Scientist: This site on a CVNH domain-containing protein from Nostoc is mostly strand, with phenylalanines lying among charged side chains. How does a nanobody cover those oily rings while accommodating the charges around them?

The target sequence: MFRNLKNTFKIISVLSPVLLATFFIKPDVALAGRFSETCSFIFGFPADGRYQMRADCVDKAGNRKKTSIDISDYIANYNGNLAWASLGKFHESCEGIEVDDNKLKAKCKDVTGALKDTSINLDEKISNQDGVLAADF

The starting nanobody: QVQLQESGGGLVQAGGSLRLSCAASGSISRIKINGWYRQAPGKEREFVAAINRAGDTNYADSVKGRFTISRDNAKNTVYLQMNSLKPEDTAVYYCAVFLRGPDARWYWGQGTQVTVSS

A model of the two together, with the target as the first chain:
């Protein structure tokens, strides 16, 4: 009796706290973004004071909707590296800007003024919300 | 290096149609996207239509159902068929291409005027 209960409880107790915390919960990565899984014809377009991404995204009803988001509102250049930021305006100090599937690619100025190749995975924070592109901040 | 030549603009009455053409030459193998953009007086340049290498199309909501972008790869020419024209469509229309590679960016033609009279 005691051995069966101890083995059952010890196995369950040891696995539950560590395994649940380690394997099952990556909420920032698993719940955010992933727009490229349900969007197609993804491309970037410069506008005055902005850099816009456009795509065809599937809504909850299964229809494709044309949608856009100003990704320059959410991405900055930090010393030649693209990073997520509020009011980022990365386009003002970057060249060769391309949205390639789920990646934003550019050549961005570092603190010396030299251009560095850099990229950021837009699927980290850009999601398709019922056919509408949105940033998950 | 790409050269873009627009044609087909002009004056048309509301409800009428025009077809714009854009012939491309030079580094045309680098073209990833062909498009049309427009700029009305006192306004920012706005997206109108785009077509990719696979033939998928994207339109601004303001022109959806009225405008059609198409491409003739043998002539390296992109067209914008504009139907049911409204005075709000009055603008300079720019042919544009997105070139992939080290200098990836949009390149613009010189534009062609479209004027829709009421």
């Amino acid at each position: 009796m005691f051995r069966n209960l101890k083995n059952t409880f010890k196995i369950i107790s040891v696995l539950s706290p560590v395994l649940l915390a380690t394997f099952f919960i990556k909420p920032d990565v698993a719940l955010a973004g992933r727009f490229s899984e349900t969007c197609s014809f993804i491309f970037g377009f410069p506008a005055d004071g902005r850099y816009q991404m456009r795509a065809d995204c599937v809504d909850k009803a299964g229809n494709r909707k044309k949608t856009s988001i100003d990704i320059s509102d959410y991405i900055a250049n930090y010393n030649g590296n693209l990073a997520w930021a509020s009011l980022g305006k990365f386009h003002e100090s970057c060249e060769g800007i391309e949205v390639d599937d789920n990646k934003l690619k550019a050549k961005c100025k570092d603190v010396t003024g030299a251009l560095k190749d850099t990229s950021i995975n837009l699927d980290e924070k850009i999601s398709n919300q019922d056919g509408v592109l949105a940033a998950d901040f | 290096q790409v050269q873009l030549q627009e044609s087909g603009g002009g004056l048309v009455q509301a409800g009428g149609s025009l077809r714009l053409s854009c012939a491309a030459s030079g580094s045309i193998s680098r073209i990833k996207i062909n498009g049309w953009y427009r700029q009305a007086p006192g306004k920012e340049r706005e997206f109108v239509a785009a077509i990719n290498r696979a033939g998928d199309t994207n339109y601004a909501d303001s022109v959806k159902g009225r405008f059609t972008i198409s491409r003739d790869n043998a002539k390296n020419t992109v067209y914008l068929q504009m139907n049911s024209l409204k005075p709000e469509d009055t603008a300079v229309y720019y042919c544009a291409v997105f070139l992939r590679g080290p200098d990836a960016r949009w390149y613009w033609g010189q534009g062609t005027q479209v004027t829709v009279s009421s």

Colleague: All structures and outcomes here come from a predictive model, so real binding may differ. At the start, binder I33, F47, N52 and N58 gather around target F41 and F43, while binder Y37, W106 and W108 cover target F45. Binder K32 forms a salt bridge with target E98.

Scientist: What does Y59→L do in the binder's CDR2?

Colleague: This variant is predicted to bind better. Tyrosine only grazes target R54 and K66, and leucine grazes just R54, so the contacts do not explain the gain. L59 is carried forward.

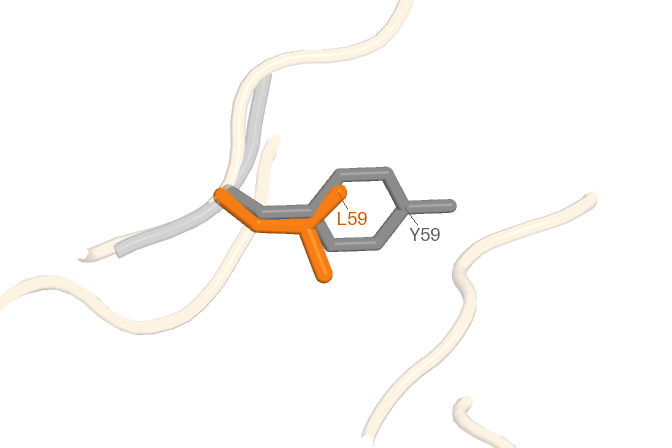
Close-up of Y59→L, old side chain gray and new orange; target residues, blue in other close-ups, are too distant to draw. Here and below, any dashes link polar atoms that lie close in one sampled model; the text follows the consensus of the predictions, so the two can differ.

Scientist: And N58→Q beside it?

Colleague: Predicted binding is about the same, so N58 stays. Both amides lie against target F41, F43 and K66 and hydrogen-bond to target R54. The longer glutamine also reaches target D56 and bonds to the backbone of F41, but binder T57 loses its backbone hydrogen bond to K66. The gains and the loss may cancel.

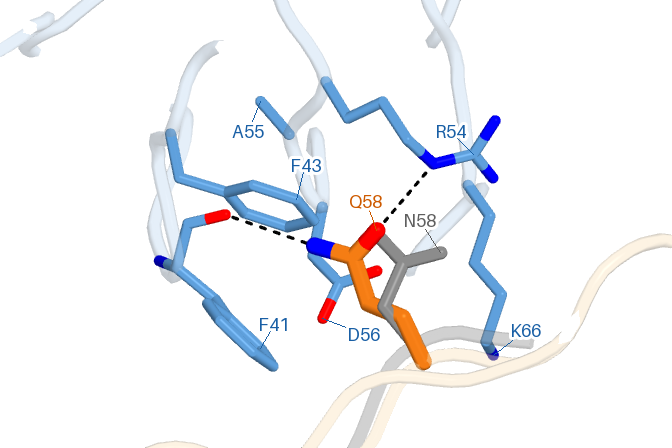
N58→Q with target F41, F43, R54, D56 and K66.

Scientist: How about N52→W, also in CDR2?

Colleague: It is predicted to bind much worse. Asparagine rests against target F41, whereas the tryptophan variant has no reliable placement on the target. The large indole may simply not fit.

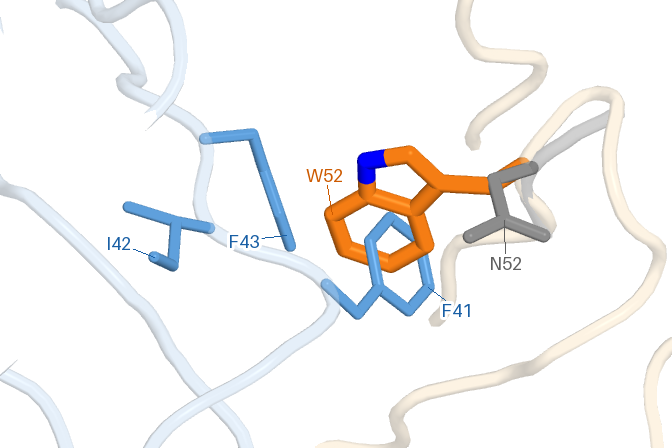
N52→W laid onto the earlier pose, with target F41, I42 and F43.

Scientist: What about I33→F/I51→L, spanning CDR1 and CDR2?

Colleague: The pair is predicted to bind worse and is dropped. Either residue at 33 contacts target F41 and F43, and either at 51 only brushes F41. Binder E44 comes near the like charge of target D48, which may cost something, but neither swap can be blamed alone.

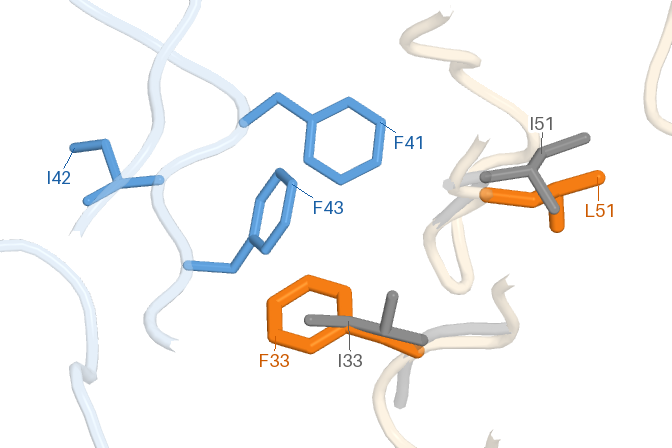
I33→F/I51→L with target F41, I42 and F43.

Scientist: What happens with A50→L in CDR2?

Colleague: Predicted binding is much worse. Alanine's methyl group sits against target F43, and with leucine the model cannot settle on a complex. That suggests a tight space suited to a small side chain.

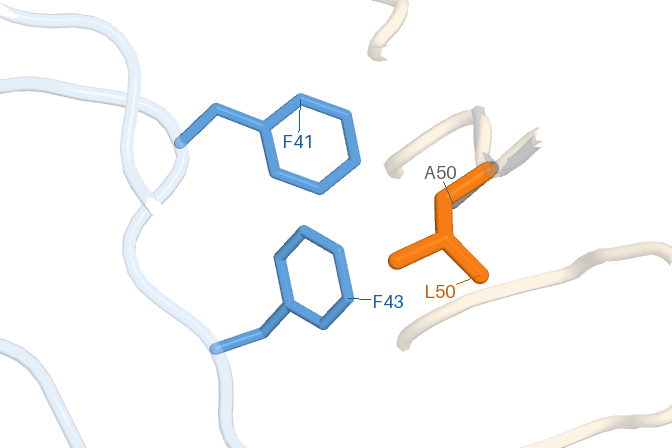
A50→L superimposed on the earlier pose, with target F41 and F43.

Scientist: In CDR3, what does W106→I do?

Colleague: This swap is predicted to bind much worse. Tryptophan covers target F45 and P46 and hydrogen-bonds to the backbone of target G44. Isoleucine has neither the broad ring nor its NH donor, which may be why no dependable pose emerges.

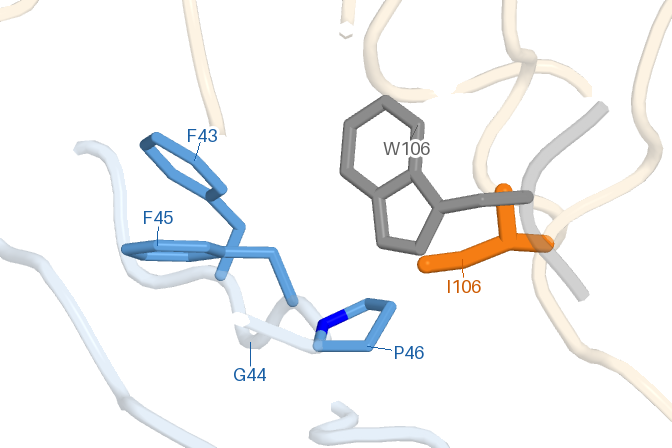
W106→I with target F43, G44, F45 and P46.

Scientist: And D56→Q/T57→R in the binder's CDR2?

Colleague: The variant is predicted to bind about as well as the best design so far, and is not kept. Glutamine meets target F41 as aspartate does. Threonine's backbone hydrogen bond to target K66 gives way to glancing contact between arginine and target F41 and K66, so the new positive charge finds no partner.

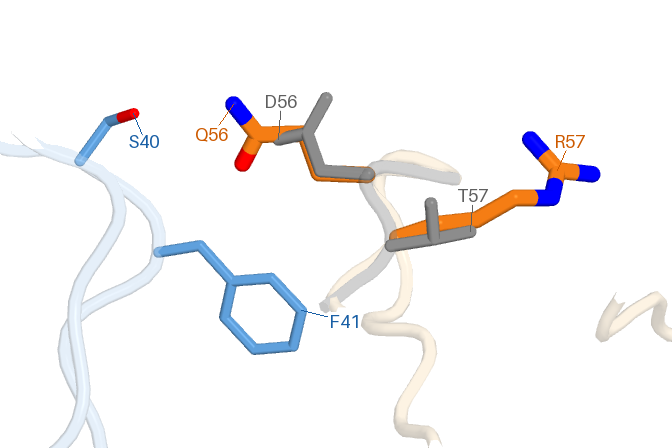
D56→Q/T57→R with target S40 and F41.

Scientist: What of N58→S/L59→Y, which restores the original tyrosine?

Colleague: Together they are predicted to bind worse. Serine keeps target F41 and hydrogen-bonds to target D56, but gives up asparagine's contacts with target F43, K66 and R54. Binder Y59 makes a backbone hydrogen bond to R54, which leucine only grazes. Meanwhile binder D56 leaves F41, and binder T57 loses its bond to K66. Thinner coverage of the rings is a plausible cause, though the reversal at 59 may contribute.

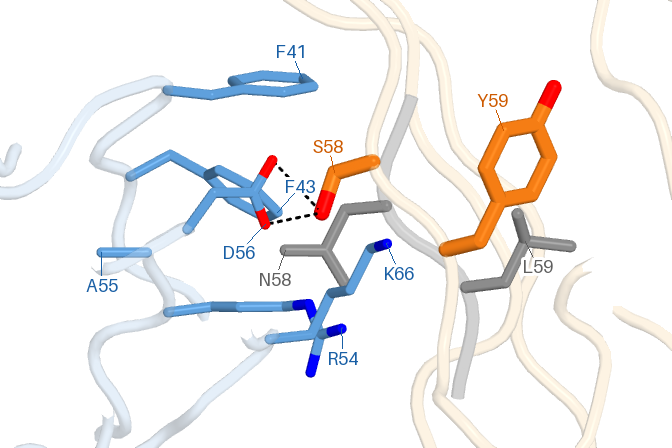
N58→S/L59→Y with target F41, F43, R54, D56 and K66.

Scientist: How does F98→L fare in CDR3?

Colleague: Much worse, by the prediction. Phenylalanine lies against target E98, while leucine holds no lasting contact with the target. The ring's reach and flat face probably matter.

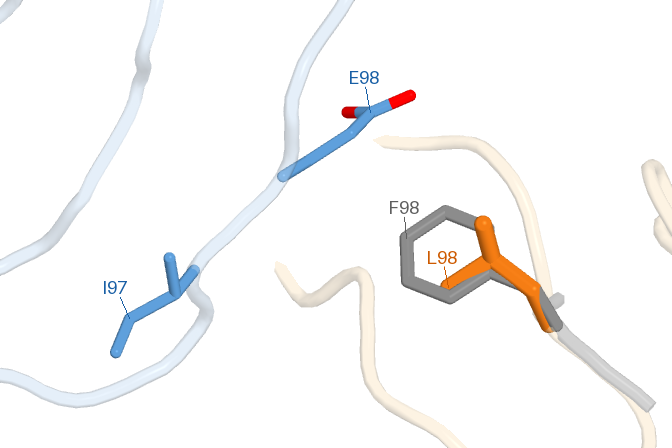
F98→L with target I97 and E98.

Scientist: And F98→Y?

Colleague: Tyrosine is also predicted to bind much worse, so F98 stays. It keeps the contact with target E98 and adds a hydrogen bond to it. However, binder K32 loses its salt bridge to E98, and binder W106 comes off target P46. The hydroxyl may disturb its neighbours more than its bond repays.

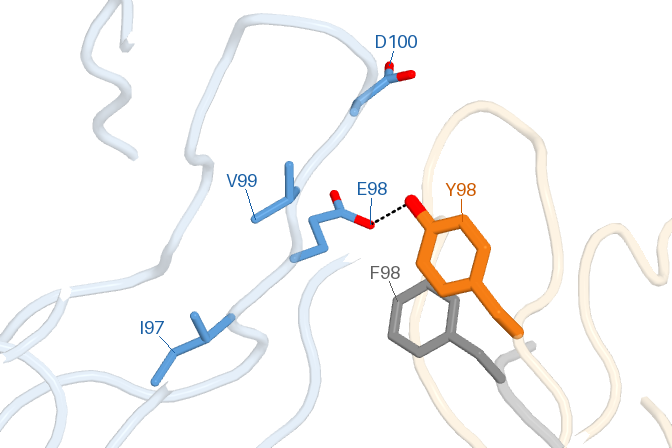
F98→Y with target I97, E98, V99 and D100.

Scientist: Back in CDR2, what does N58→Y do?

Colleague: With this swap the nanobody is predicted to bind better. Tyrosine retains target F41, F43 and K66, reaches target F45, and lies against target R54 in place of the hydrogen bond. A ring plausibly suits both the phenylalanines and the long hydrocarbon stems of arginine and lysine.

The pose also shifts. Binder D56 gains a salt bridge with target R64, though it nears the like charge of target D56, and binder F98 meets target D100. Binder K32 loses its bridge to target E98, while binder E44 parts from target D48 and R50. Y58 joins L59 in the best design so far.

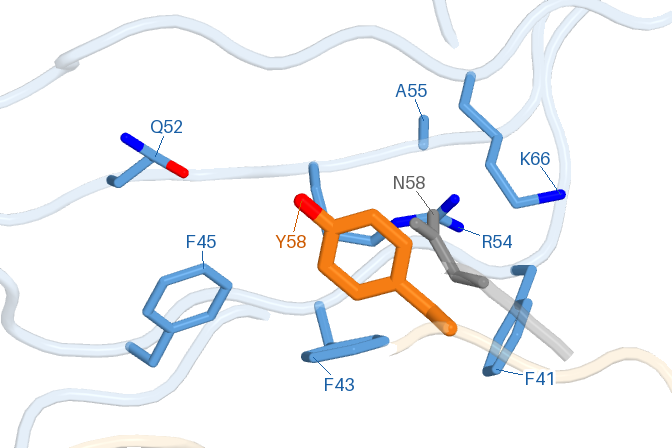
N58→Y with target F41, F43, F45, R54 and K66.

Scientist: What about A54→G/P102→A, in CDR2 and CDR3?

Colleague: That variant is predicted to bind much worse. Neither original residue consistently touches the target, yet the pose becomes uncertain. Contacts offer no explanation, although both swaps could loosen their loops.

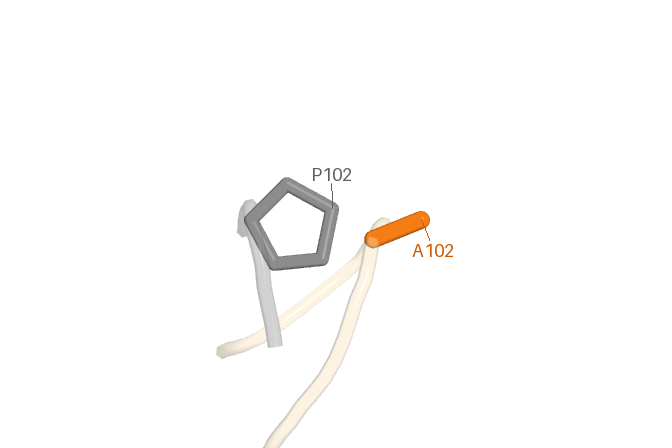
P102→A laid onto the earlier pose, with no target residue near enough to draw.

Scientist: What does I33→F do by itself?

Colleague: Alone, it is predicted to bind much worse. Isoleucine contacts target F41 and F43, but the phenylalanine variant yields no trustworthy complex, leaving the cause unclear. It is set aside.

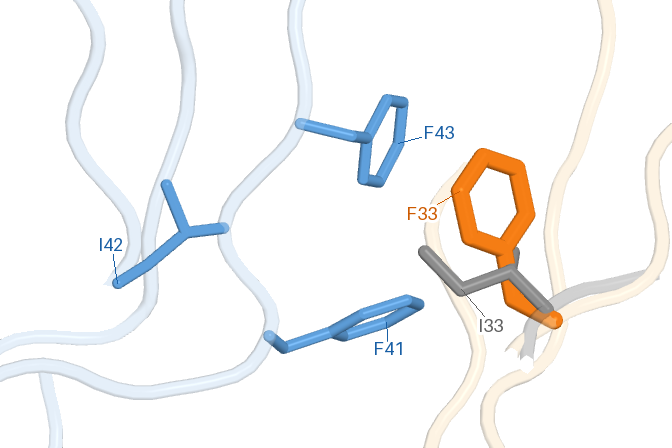
I33→F overlaid on the earlier pose, with target F41, I42 and F43.

Scientist: And L59→T?

Colleague: Predicted binding is worse, so leucine remains. L59 now has no stable target contact, and threonine merely brushes target K66. In CDR3, binder A104 loses a backbone hydrogen bond to target K105, so the effect may be indirect.

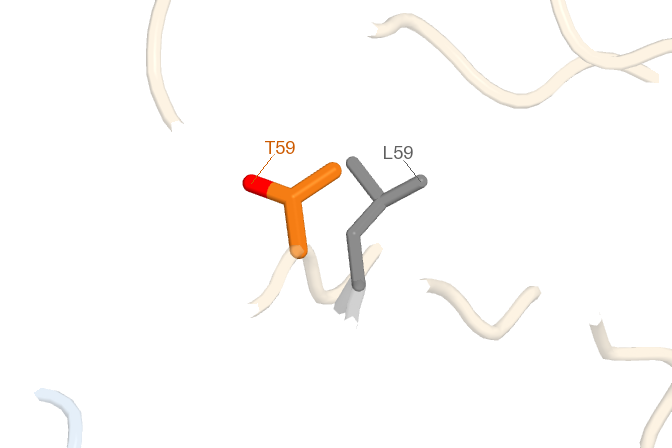
L59→T, with no target residue close enough to show.

Scientist: What happens with I33→F/L59→T?

Colleague: The combination is predicted to bind better, although each swap alone does worse on the same design. Phenylalanine keeps isoleucine's contacts with target F41 and F43 and adds target I42. Neither leucine nor threonine at 59 holds a steady contact. Wider hydrophobic coverage may help, but the contacts do not explain why it depends on T59. Both swaps are kept.

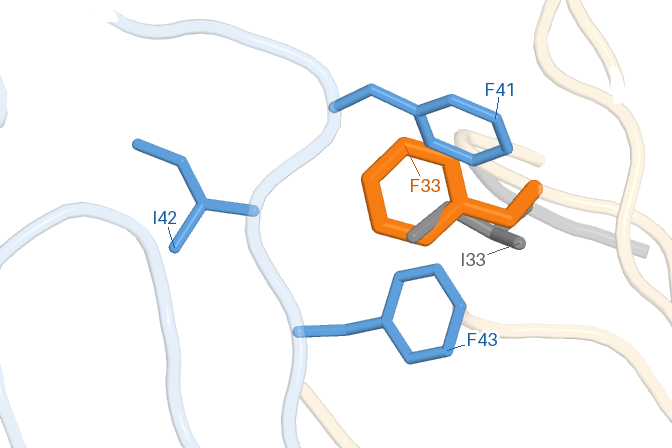
I33→F in the paired variant, with target F41, I42 and F43.

Scientist: Which design is best overall?

Colleague: The one carrying I33→F/N58→Y/Y59→T relative to the start. It is predicted to bind much better than the starting nanobody, and its interface is modelled with confidence.

Its sequence: QVQLQESGGGLVQAGGSLRLSCAASGSISRIKFNGWYRQAPGKEREFVAAINRAGDTYTADSVKGRFTISRDNAKNTVYLQMNSLKPEDTAVYYCAVFLRGPDARWYWGQGTQVTVSS

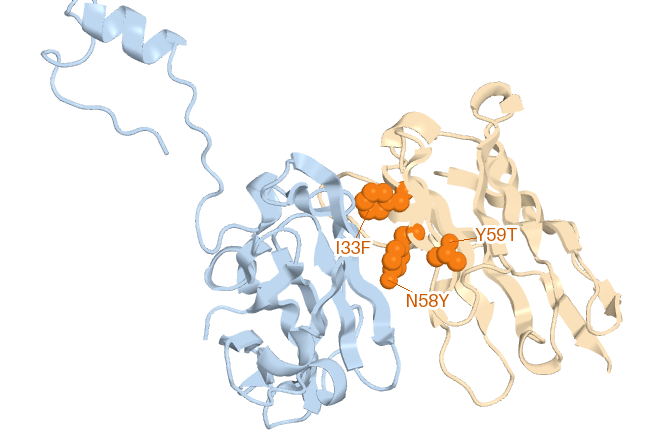
The final complex, target pale blue and binder pale orange, with side chains that differ from the start as orange spheres.

Scientist: So what does this target want from a binder?

Colleague: The predictions favor aromatic cover over target F41, F43 and F45, supplied by binder F33, F47, Y58 and W106, with F33 helping only alongside T59. Among these rings, they favor compact residues at binder A50 and N52.

Around that patch, the final model pairs charges: binder K32 with target D100 and D101, and binder D56 with target R64. In CDR3, F98 rests on target D100 and R105 on target E98, while A104 and W106 make backbone hydrogen bonds to target K105 and E98, respectively.

On the binder, the predictions argue against bulk at 50 or 52, isoleucine at 106, leucine or tyrosine at 98, and A54→G/P102→A together. They favor keeping the rings covered over adding a hydrogen bond that costs neighbouring contacts.